# An antibody Fv against a PTS-regulatory domain protein

The target is a PTS-regulatory domain protein from an unclassified Geomicrobium, and the sequence shown may be one domain of it. The binder is an antibody Fv, a VH and a VL domain.

Target: MSIQERLELLLNGDVISQKAASITSKAADRLPKNASTDHVTMLVTHLATALTRMERGEELDKPAPALVKEVEAMSIKPEIQNELVWIEEQVGSNLPEEERIFLKIHYATLFNQ

Starting design (VH and VL): VH: EVQLEQSGAELMKPGASVKISCKATGYKSKYFYIEWIKQRPGHSLEWIGEISVKYGTAYYNEKVKGKVTFTADASSNTAYMQLSSLTSEDSAVYYCARLGNKEAYWGQGTTLTVSS VL: DIELTQSPATLSVTPGDSVSLSCRASQSVYFFLHWYQQKSHESPRLLIKYATTRVSGIPSRFSGSGSGTDFTLSINSVETEDFGVYFCQQNRDKPYTFGGGTKLDIK

Predicted structure:
């Protein structure tokens, strides 16, 4: 099942919103072609559901304090920062710090393979 | 049942400003966007932009930069589109729509005529 | 901006004919392509969402196919109530865009 087909299924099941689906579809196209399918799937699913929770005003998952400290100590690659900035441009607002932390982890995993 | 009701037709002079309203009723969710679409007679549909009614976040087609301003009143679930410095090119039917993932709901249209 | 090119511009048919309307996107919109019908003096009516999914209440003679850049709306056994203008619309990338339309005339 392709990433785009997965997004379509989530959208038709009302798990994600149309806007989350379209932003995530574009984010997936920006990833390296040789990225691990499992890592891409996890990133895409998380991003789409996170954007949907933000849009719907739903409760955000909160990262454990130890994880927050770990991510804050990371030397974030320019590619990851570029993706986060791009996502914020698509959304039209800054991402909550909780979501930025989870996305940094997903992108770091994907780019470090 | 979701319904979108637009304000009535407008006859305006060049250089004026006009504000068109779109009230959403029958909604089950407060997280929705109102899309604004222009249709000149005999022409296709042109997407003007959108606004989140709950958050007031707006996105505009670059082609209407400086011409159009969106606002919203979350308490009444009403979106507004203001057009400024009107010209004859602004004469059209303007639709508001909710183009969600399950259903599409369209307002009845607001006819704007700009005549000297 | 993603350009949607519809063909033909006008299609004249006899009721009972089957027809296909084409929509081509200037770049991939994957499944983010929708089909509308608009009759004179009416708001557009959504027929097909996400390329292939018929909206509830739309007659089964309407179907959509395609993905990526090439999309087709098919109408099997056209009825007199089907005349009007058909638009494709993409919502994958902003600004959202519509095709120029195909006018379906009864011969």
């Amino acid at each position: 099942m392709s990433i785009q087909e997965r997004l379509e299924l989530l959208l038709n099941g009302d798990v994600i919103s149309q806007k989350a689906a379209s932003i995530t579809s574009k984010a997936a196209d920006r990833l390296p072609k040789n990225a691990s399918t499992d890592h891409v799937t996890m990133l895409v699913t998380h991003l789409a559901t996170a954007l949907t929770r933000m849009e719907r005003g739903e409760e955000l998952d909160k990262p454990a304090p130890a994880l927050v400290k770990e991510v804050e100590a990371m030397s974030i690659k320019p590619e990851i920062q570029n993706e986060l900035v791009w996502i914020e441009e698509q959304v039209g607002s800054n991402l909550p710090e909780e979501e930025r932390i989870f996305l940094k982890i997903h992108y770091a995993t994907l780019f470090n393979q | 049942e979701v319904q979108l009701e637009q304000s009535g037709a407008e006859l305006m002079k060049p250089g004026a400003s006009v504000k068109i309203s779109c009230k959403a009723t029958g909604y089950k969710s407060k997280y929705f966007y109102i899309e604004w679409i222009k249709q000149r007679p005999g022409h296709s549909l042109e997407w003007i932009g959108e606004i989140s009614v709950k958050y007031g976040t707006a996105y505009y087609n670059e082609k209407v930069k400086g011409k159009v301003t969106f606002t919203a009143d979350a308490s009444s679930n009403t979106a507004y589109m203001q057009l400024s410095s009107l010209t004859s090119e602004d004469s059209a039917v303007y639709y508001c729509a909710r183009l969600g993932n399950k259903e599409a709901y369209w307002g009845q249209g607001t006819t704007l005529t700009v005549s000297s | 901006d993603i350009e949607l090119t519809q063909s033909p511009a006008t299609l004249s048919v006899t009721p009972g004919d089957s027809v296909s309307l084409s929509c081509r996107a200037s770049q991939s919109v994957y499944f983010f392509l929708h089909w509308y019908q608009q009759k004179s003096h009416e708001s557009p009516r959504l027929l097909i969402k996400y390329a292939t999914t018929r909206v509830s209440g739309i007659p089964s003679r309407f179907s959509g196919s395609g993905s990526g850049t090439d999309f087709t709306l098919s109408i099997n056994s056209v009825e007199t109530e089907d005349f009007g203008v058909y638009f494709c619309q993409q919502n994958r990338d902003k600004p959202y865009t519509f095709g120029g339309g195909t006018k379906l005339d009864i011969k």

Everything below, structures and outcomes alike, is computed rather than measured, and whether any of these designs really binds is unknown. Antibody residues are numbered sequentially along each chain. Mutations are made one set at a time on the working design, which is the best design so far.

## The site

The binder sits on helical stretches of the target that include Q4 to N12, Q18 to D29 and M54 to R56, and on loop residues such as D14, I16 and G57. The surface is mixed. L7, L11 and A21 are apolar, D14, D29 and E55 are acidic, and K19, K26 and R56 are basic.

In the starting model, VH E35 and E50 form salt bridges with the target's K19, and VH Y33 lies against the same lysine. VH Y31 covers E55 and R56, while VH N101 reaches L11 and D14. On the VL side, F31 and F32 contact the helices, R92 pairs with D29 and D93 with K26.

## VH Y33 and the CDR-L1 aromatics

The VH Y33→V variant is predicted to bind much less strongly, so the working design stays as it is. Y33 is in CDR-H1, where its ring rests on the target's K19. V33 has no lasting contact with the target, and the whole pose moves. The salt bridges from VH E35 and E50 to K19 disappear, as does the hydrogen bond from VH N101 to the backbone of L11. VH Y55 now contacts R56, and VL F32 reaches Q18. Valine is smaller and has no aromatic ring, which may be why the grip on K19 is lost.

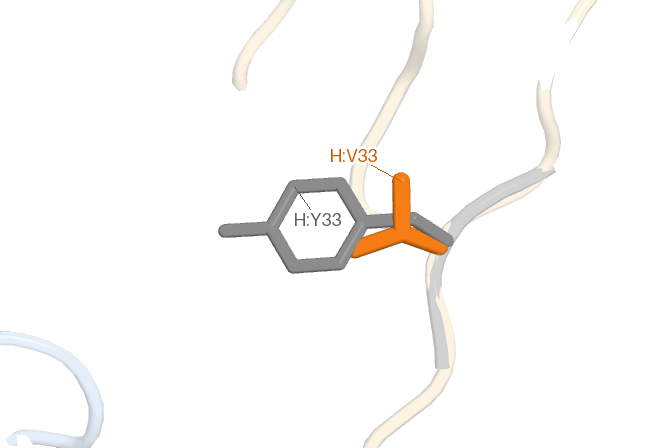
VH Y33→V, with the old side chain in gray and the new one in orange, the old binder laid onto the new pose; no target residue is close enough to be drawn. The close-ups each come from a single predicted structure, whose polar contacts are dashed; the text follows the consensus of the predictions, so the two can differ.

As a variant of the working design, VL F31→Y is a much weaker predicted binder of the target, and it is not kept. F31 is in CDR-L1 and lies against the target's Q4, L7 and E8. The model finds no reliable placement for the variant, so the contacts of Y31 can't be read. The two side chains differ only by a hydroxyl, so the likely problem is the added polar group.

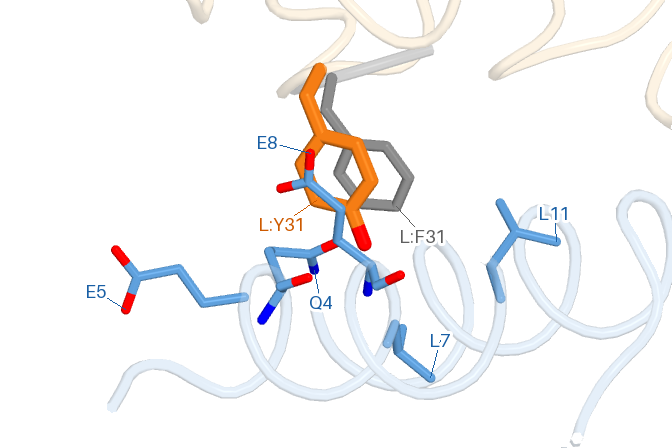
VL F31→Y laid onto the earlier design's pose, with target residues Q4, E5, L7, E8 and L11.

The likely effect of VL Y30→L/F31→D/F32→L is that predicted binding gets much weaker, and the working design is unchanged. These are three neighbors in CDR-L1. Before the change, Y30 contacts Q4 and D29 and hydrogen-bonds to D29, F31 covers Q4, L7 and E8, and F32 covers A21, S22 and S25. The variant has no dependable modelled pose. All three aromatic rings go at once, and D31 puts a negative charge near the target's E8, which probably doesn't help. The shares of the three mutations can't be separated.

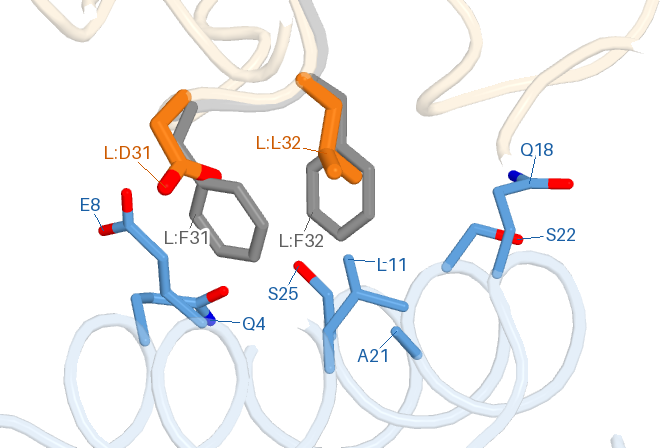
VL F31→D and F32→L laid onto the earlier design's pose, with target residues Q4, E8, L11, Q18, A21, S22 and S25.

The sequence containing VL Y30→V is predicted to bind the target more loosely, and it is set aside. Y30 touches Q4 and hydrogen-bonds to D29, whereas V30 only grazes Q4 and S25. Nearby, VL R92 gives up its hydrogen bonds to S25 for a backbone one to S22, and VH N101 loses its bond to the backbone of L11. Valine's side chain has no polar group to offer D29, which is a plausible reason for the loss.

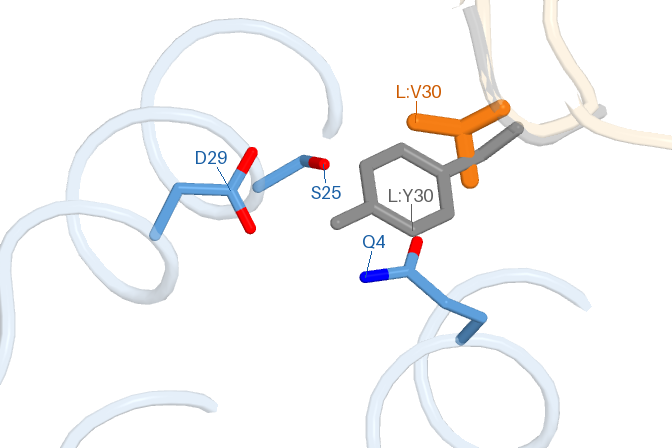
VL Y30→V, with target residues Q4, S25 and D29.

## The charged positions around K19 and K26

On the matter of VH E35→K, predicted binding suffers badly, and the mutation is dropped. E35 is in CDR-H1 and forms a salt bridge with the target's K19. The variant has no trustworthy pose, but the charges suggest a reason: K35 would bring a second positive charge to a lysine that had an acidic partner.

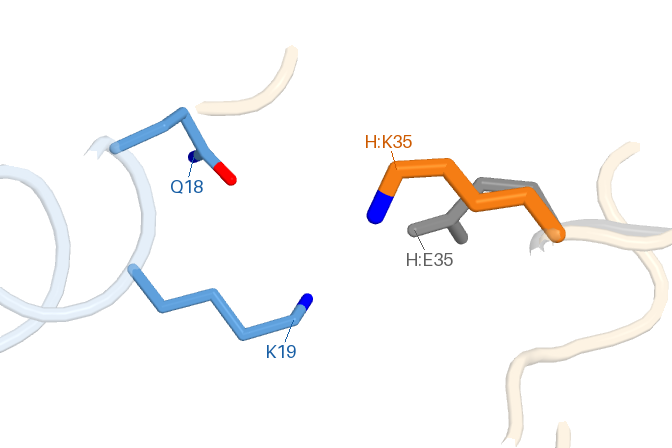
VH E35→K laid onto the earlier design's pose, with target residues Q18 and K19.

The VL K94→D variant is expected to bind less strongly, and the working design stays. K94 is in CDR-L3 and has no lasting contact with the target, while D94 just brushes K19 and K26. Three established contacts go missing around it: the salt bridges from VH E35 to K19 and from VL D93 to K26, and the hydrogen bond from VL Y96 to K19. An acid near two lysines looks favorable on charge alone, so the lost contacts are the likelier explanation.

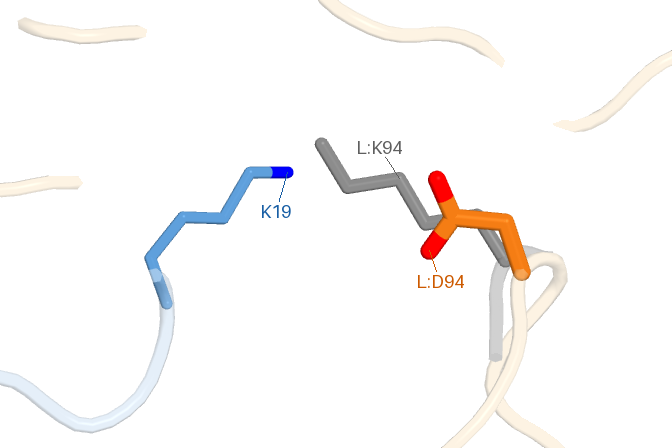
VL K94→D, with target residue K19.

## Mixed positions from CDR-H1 to CDR-L3

As a variant of the working design, VH Y31→W/N101→Q with VL F32→Y is a much weaker predicted binder of the target, and none of the three is kept. VH Y31 covers E55 and R56. VH N101, in CDR-H3, touches L11, hydrogen-bonds to its backbone and also bonds to D14. VL F32 sits on A21, S22 and S25. The model doesn't settle on a pose for the variant, so its contacts give no explanation, and nothing here tells which mutation does the harm.

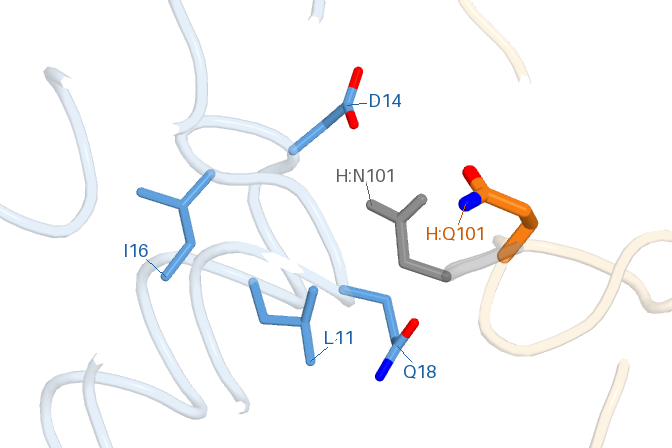
VH N101→Q laid onto the earlier design's pose, with target residues L11, D14, I16 and Q18.

The likely effect of VL Y30→F/F32→L/Y96→N is that predicted binding gets much weaker, so the working design carries on unchanged. Y30 hydrogen-bonds to D29, F32 covers A21, S22 and S25, and Y96, in CDR-L3, hydrogen-bonds to K19. The placement of the variant is again too uncertain to read. Phenylalanine has no hydroxyl with which to keep the bond to D29, and leucine has no ring, so either change could contribute, but the set can't be divided.

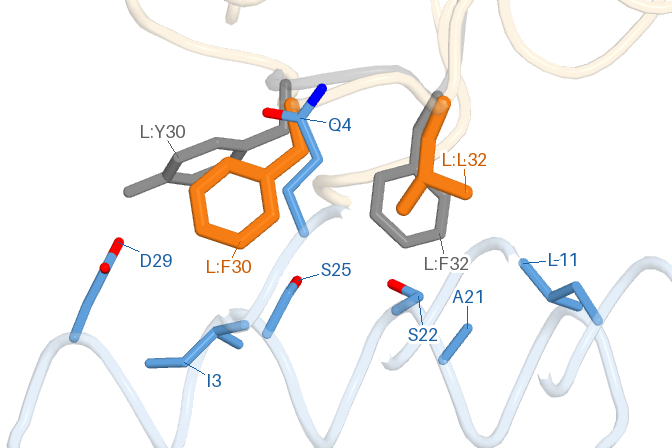
VL Y30→F and F32→L, with target residues I3, Q4, L11, A21, S22, S25 and D29.

The sequence containing VL F31→N is predicted to bind the target much more loosely, and it is not carried forward. The phenylalanine it replaces lies against Q4, L7 and E8, and the variant has no pose worth interpreting. Asparagine is smaller, polar and not aromatic. Since tyrosine at this position keeps the ring and also does badly, added polarity is the reason that would fit both.

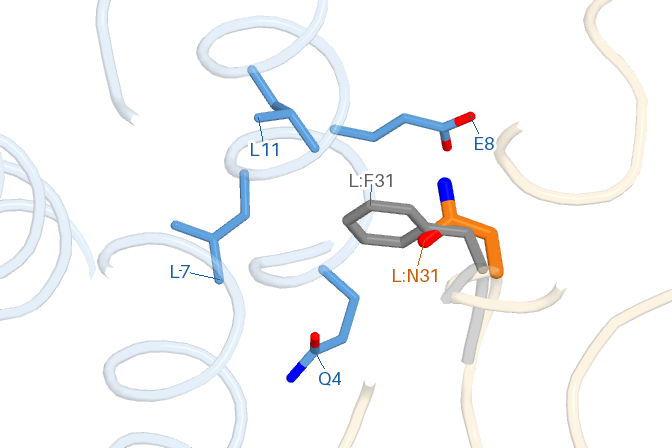
VL F31→N laid onto the earlier design's pose, with target residues Q4, L7, E8 and L11.

## CDR-H3 and the VH edge

On the matter of VH L99→F, predicted binding improves, and the mutation joins the working design. L99 is in CDR-H3 and has no lasting contact with the target, and F99 does little more than graze Q18. Around it, VL Y50 gains a hydrogen bond to Q18, while VH N101 loses its bond to the backbone of L11 and VL N91 loses its backbone bond to Q18. This balance doesn't explain the gain. An indirect effect of the larger aromatic side chain is possible but not shown.

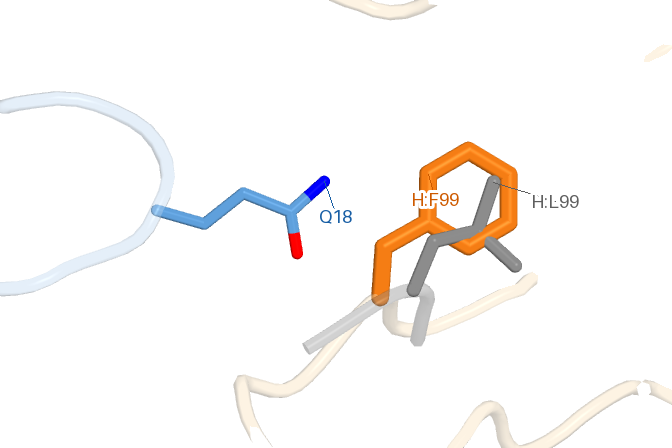
VH L99→F, with target residue Q18.

The variant with VH S29→Y/S52→R and VL R92→Y is predicted to bind more strongly, and all three mutations are carried forward. The two serines, in CDR-H1 and CDR-H2, have no lasting contact with the target. Y29 hydrogen-bonds to D14 and R56 and lies over R56. R52 bonds to the backbone of M54 and rests on E55. In CDR-L3, R92 gives up its salt bridge with D29 and its bonds to S25, while Y92 covers K26 and bonds to it through its own backbone. VH K30 and G100 also gain backbone hydrogen bonds, to R56 and Q18. The larger side chains on the VH edge probably help by reaching target residues that serine doesn't, but the three contributions are not separated.

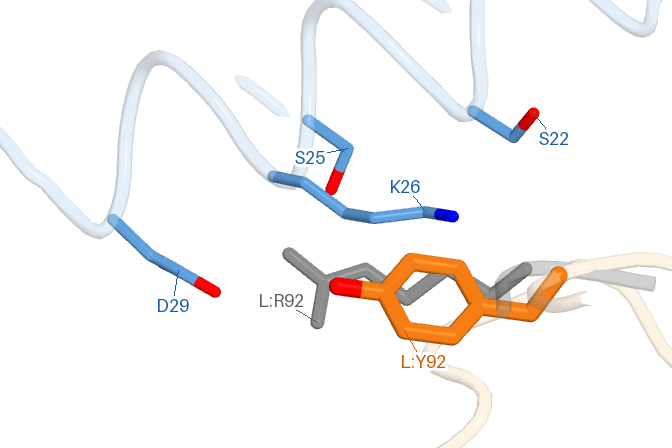
VL R92→Y, with target residues S22, S25, K26 and D29.

## CDR-L1 and CDR-L3 near D29

As a variant of the working design, VL Y30→K is a stronger predicted binder of the target, and it becomes the new working design. Y30 touches Q4 and hydrogen-bonds to D29. K30 leaves Q4, but forms a salt bridge with D29 and a hydrogen bond to S25. The likely reason is charge, since a lysine suits an acidic partner better than a neutral tyrosine does.

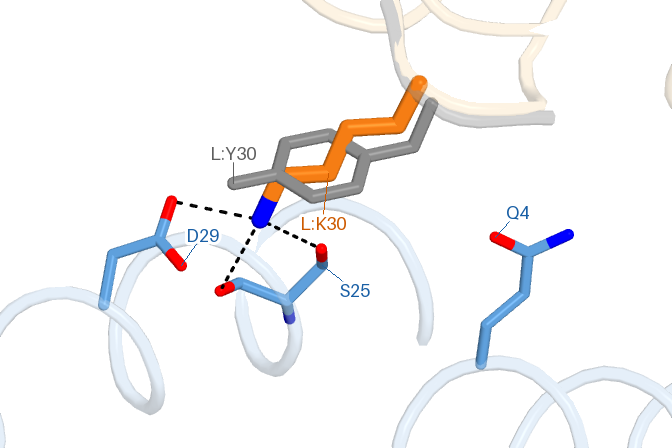
VL Y30→K, with target residues Q4, S25 and D29.

The likely effect of VL Y92→R is that predicted binding gets weaker, so Y92 stays. This mutation restores the arginine of the starting design, now beside K30. R92 keeps the backbone bond to K26 and regains the salt bridge with D29, but no longer covers K26, and VL K30 loses its bond to S25. With K30 already paired to D29, a second positive charge close to the target's K26 is probably more burden than help.

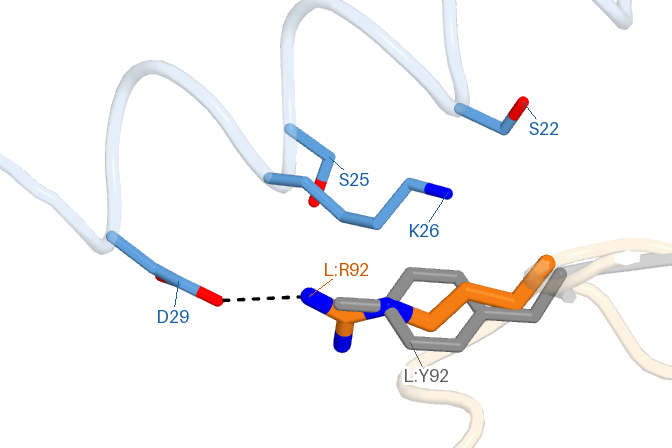
VL Y92→R, with target residues S22, S25, K26 and D29.

The sequence containing VL F32→Y is predicted to bind the target much more loosely, and F32 is retained. Y32 still covers A21, S22 and S25, and even adds hydrogen bonds to S25 and to the backbone of A21. VL K30 exchanges its hydrogen bond to S25 for looser contact. These contacts don't account for so large a loss. A polar hydroxyl placed where a plain ring sat may carry a cost that they don't show.

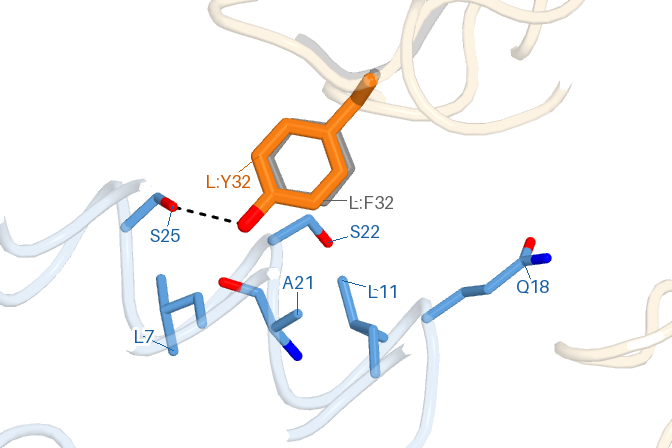
VL F32→Y, with target residues L7, L11, Q18, A21, S22 and S25.

## The VH edge along M54 to G57

On the matter of VH K30→R/Y31→R with VL Y96→H, predicted binding suffers, and the working design is unchanged. VH K30 is joined to R56 backbone to backbone, and R30 loses that bond and lies on G57 instead. Y31 covers R56 and G57, whereas R31 keeps only G57 and bonds to the backbone of M54. In VL, H96 hardly meets K19, to which Y96 hydrogen-bonds. Two arginines close to the target's R56 may be unfavorable by charge, though the effect can't be pinned on any one mutation.

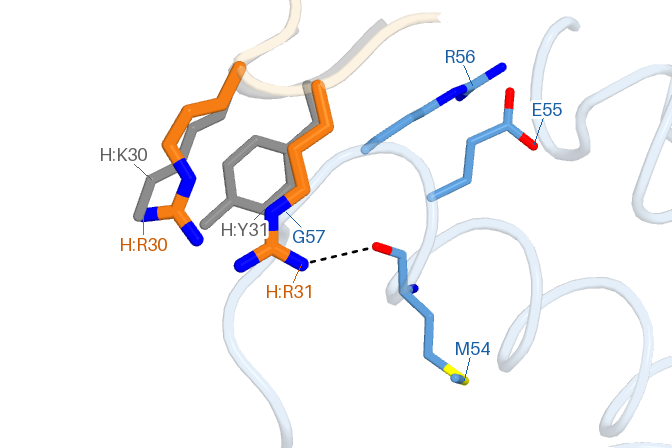
VH K30→R and Y31→R, with target residues M54, E55, R56 and G57.

The VH E35→W/R52→E/R98→H variant is expected to bind less strongly, and none of it is kept. W35 has no lasting contact, so the salt bridge with K19 is gone. R52 rests on E55 and bonds to the backbone of M54 and E55, all of which E52 loses. R98 has no lasting contact with the target, and neither does H98. The hydrogen bonds to Q18 are also rearranged. Losing the acid that pairs with K19 and placing another acid near E55 both look unfavorable, but their shares remain unknown.

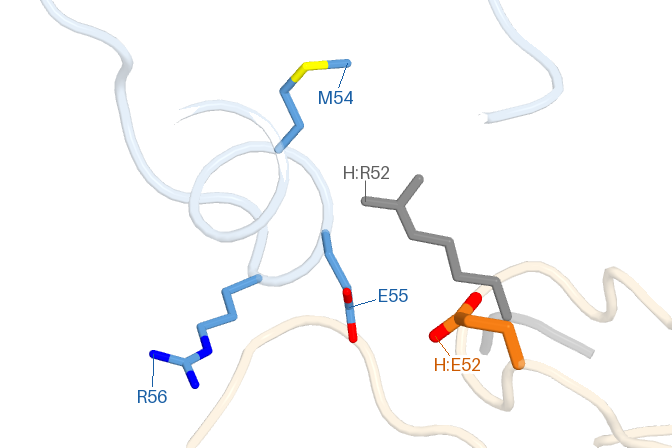
VH R52→E, with target residues M54, E55 and R56.

## The VL face

As a variant of the working design, VL Y92→F is an equally effective predicted binder of the target, so the working design keeps its tyrosine. F92 holds the same contacts as Y92, lying over K26 and bonding to it through the backbone. VH N101 gains a hydrogen bond to the backbone of L11, with no clear benefit. The hydroxyl of Y92 seems dispensable, as the ring and the backbone bond remain without it.

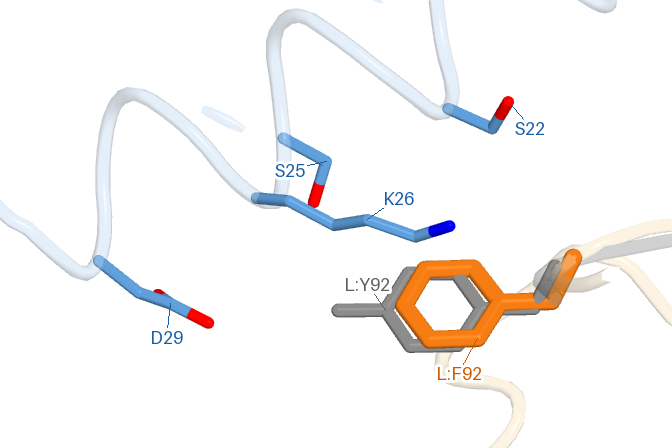
VL Y92→F, with target residues S22, S25, K26 and D29.

The likely effect of VH E35→I with VL F31→Y/F32→L is that predicted binding gets much weaker, and the working design stands. E35 pairs with K19, F31 covers Q4, E8 and L11, and F32 covers A21, S22 and S25. The variant has no reliable pose. Isoleucine can't form a salt bridge with K19, which probably contributes, but the three mutations are not told apart.

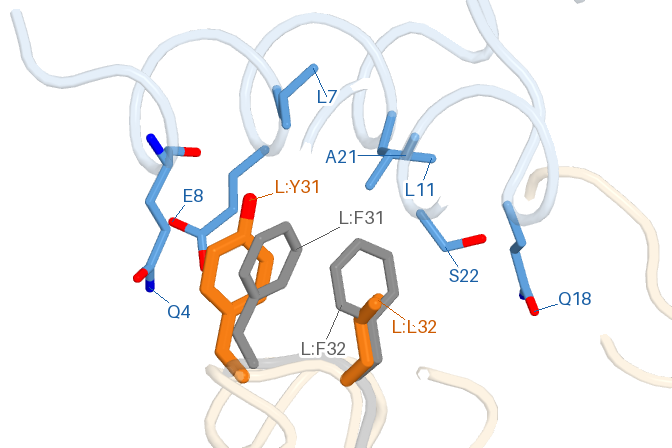
VL F31→Y and F32→L laid onto the earlier design's pose, with target residues Q4, L7, E8, L11, Q18, A21 and S22.

## The complete interface

The best design overall is the one that arises with VL Y30→K. It differs from the start by S29→Y, S52→R and L99→F in VH and by Y30→K and R92→Y in VL, and it is predicted to bind much more strongly than the starting design.

Final design (VH and VL): VH: EVQLEQSGAELMKPGASVKISCKATGYKYKYFYIEWIKQRPGHSLEWIGEIRVKYGTAYYNEKVKGKVTFTADASSNTAYMQLSSLTSEDSAVYYCARFGNKEAYWGQGTTLTVSS VL: DIELTQSPATLSVTPGDSVSLSCRASQSVKFFLHWYQQKSHESPRLLIKYATTRVSGIPSRFSGSGSGTDFTLSINSVETEDFGVYFCQQNYDKPYTFGGGTKLDIK

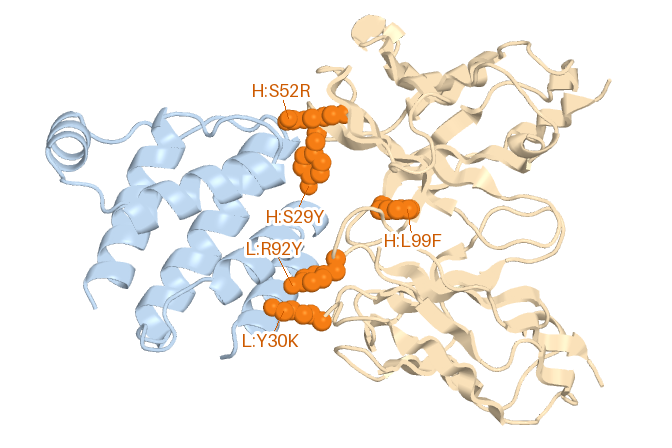
The whole final complex, with the target in pale blue, the binder in pale orange and the side chains that differ from the start as orange spheres.

## What this target wants from a binder

The predictions favor plain aromatic rings at VL 31 and 32, against the helix residues from Q4 to L11 and from A21 to S25. Phenylalanine is the best residue tried at both. Tyrosine alone is predicted to be much worse at either position, and so is asparagine at 31. Leucine at 32 appears only in mixed variants, all of them poor in the predictions.

The target's K19 calls for acidic partners and an aromatic neighbor. VH E35 and E50 supply the charge and VH Y33 the ring. Reversing the charge at 35 is clearly unfavorable in the predictions, while tryptophan and isoleucine there are tested only alongside other mutations. Adding an acid at VL 94 isn't favored either.

Near D29, one well-placed positive charge is favored. Lysine at VL 30 is predicted to do better than tyrosine, and valine worse. With that lysine present, VL 92 is best left as a neutral aromatic over K26, where tyrosine and phenylalanine are predicted to be equal and arginine is weaker.

Along the VH edge, the favored design has Y29 by D14 and R56, Y31 over R56 and G57, and R52 by E55. The support is less direct here, because these positions were only changed together with others. Phenylalanine at VH 99 is favored on its own, for reasons the contacts don't reveal.

By these predictions, the things to avoid are polar substitutions at the two VL phenylalanines, positive charge facing K19, and a second positive side chain crowding K26.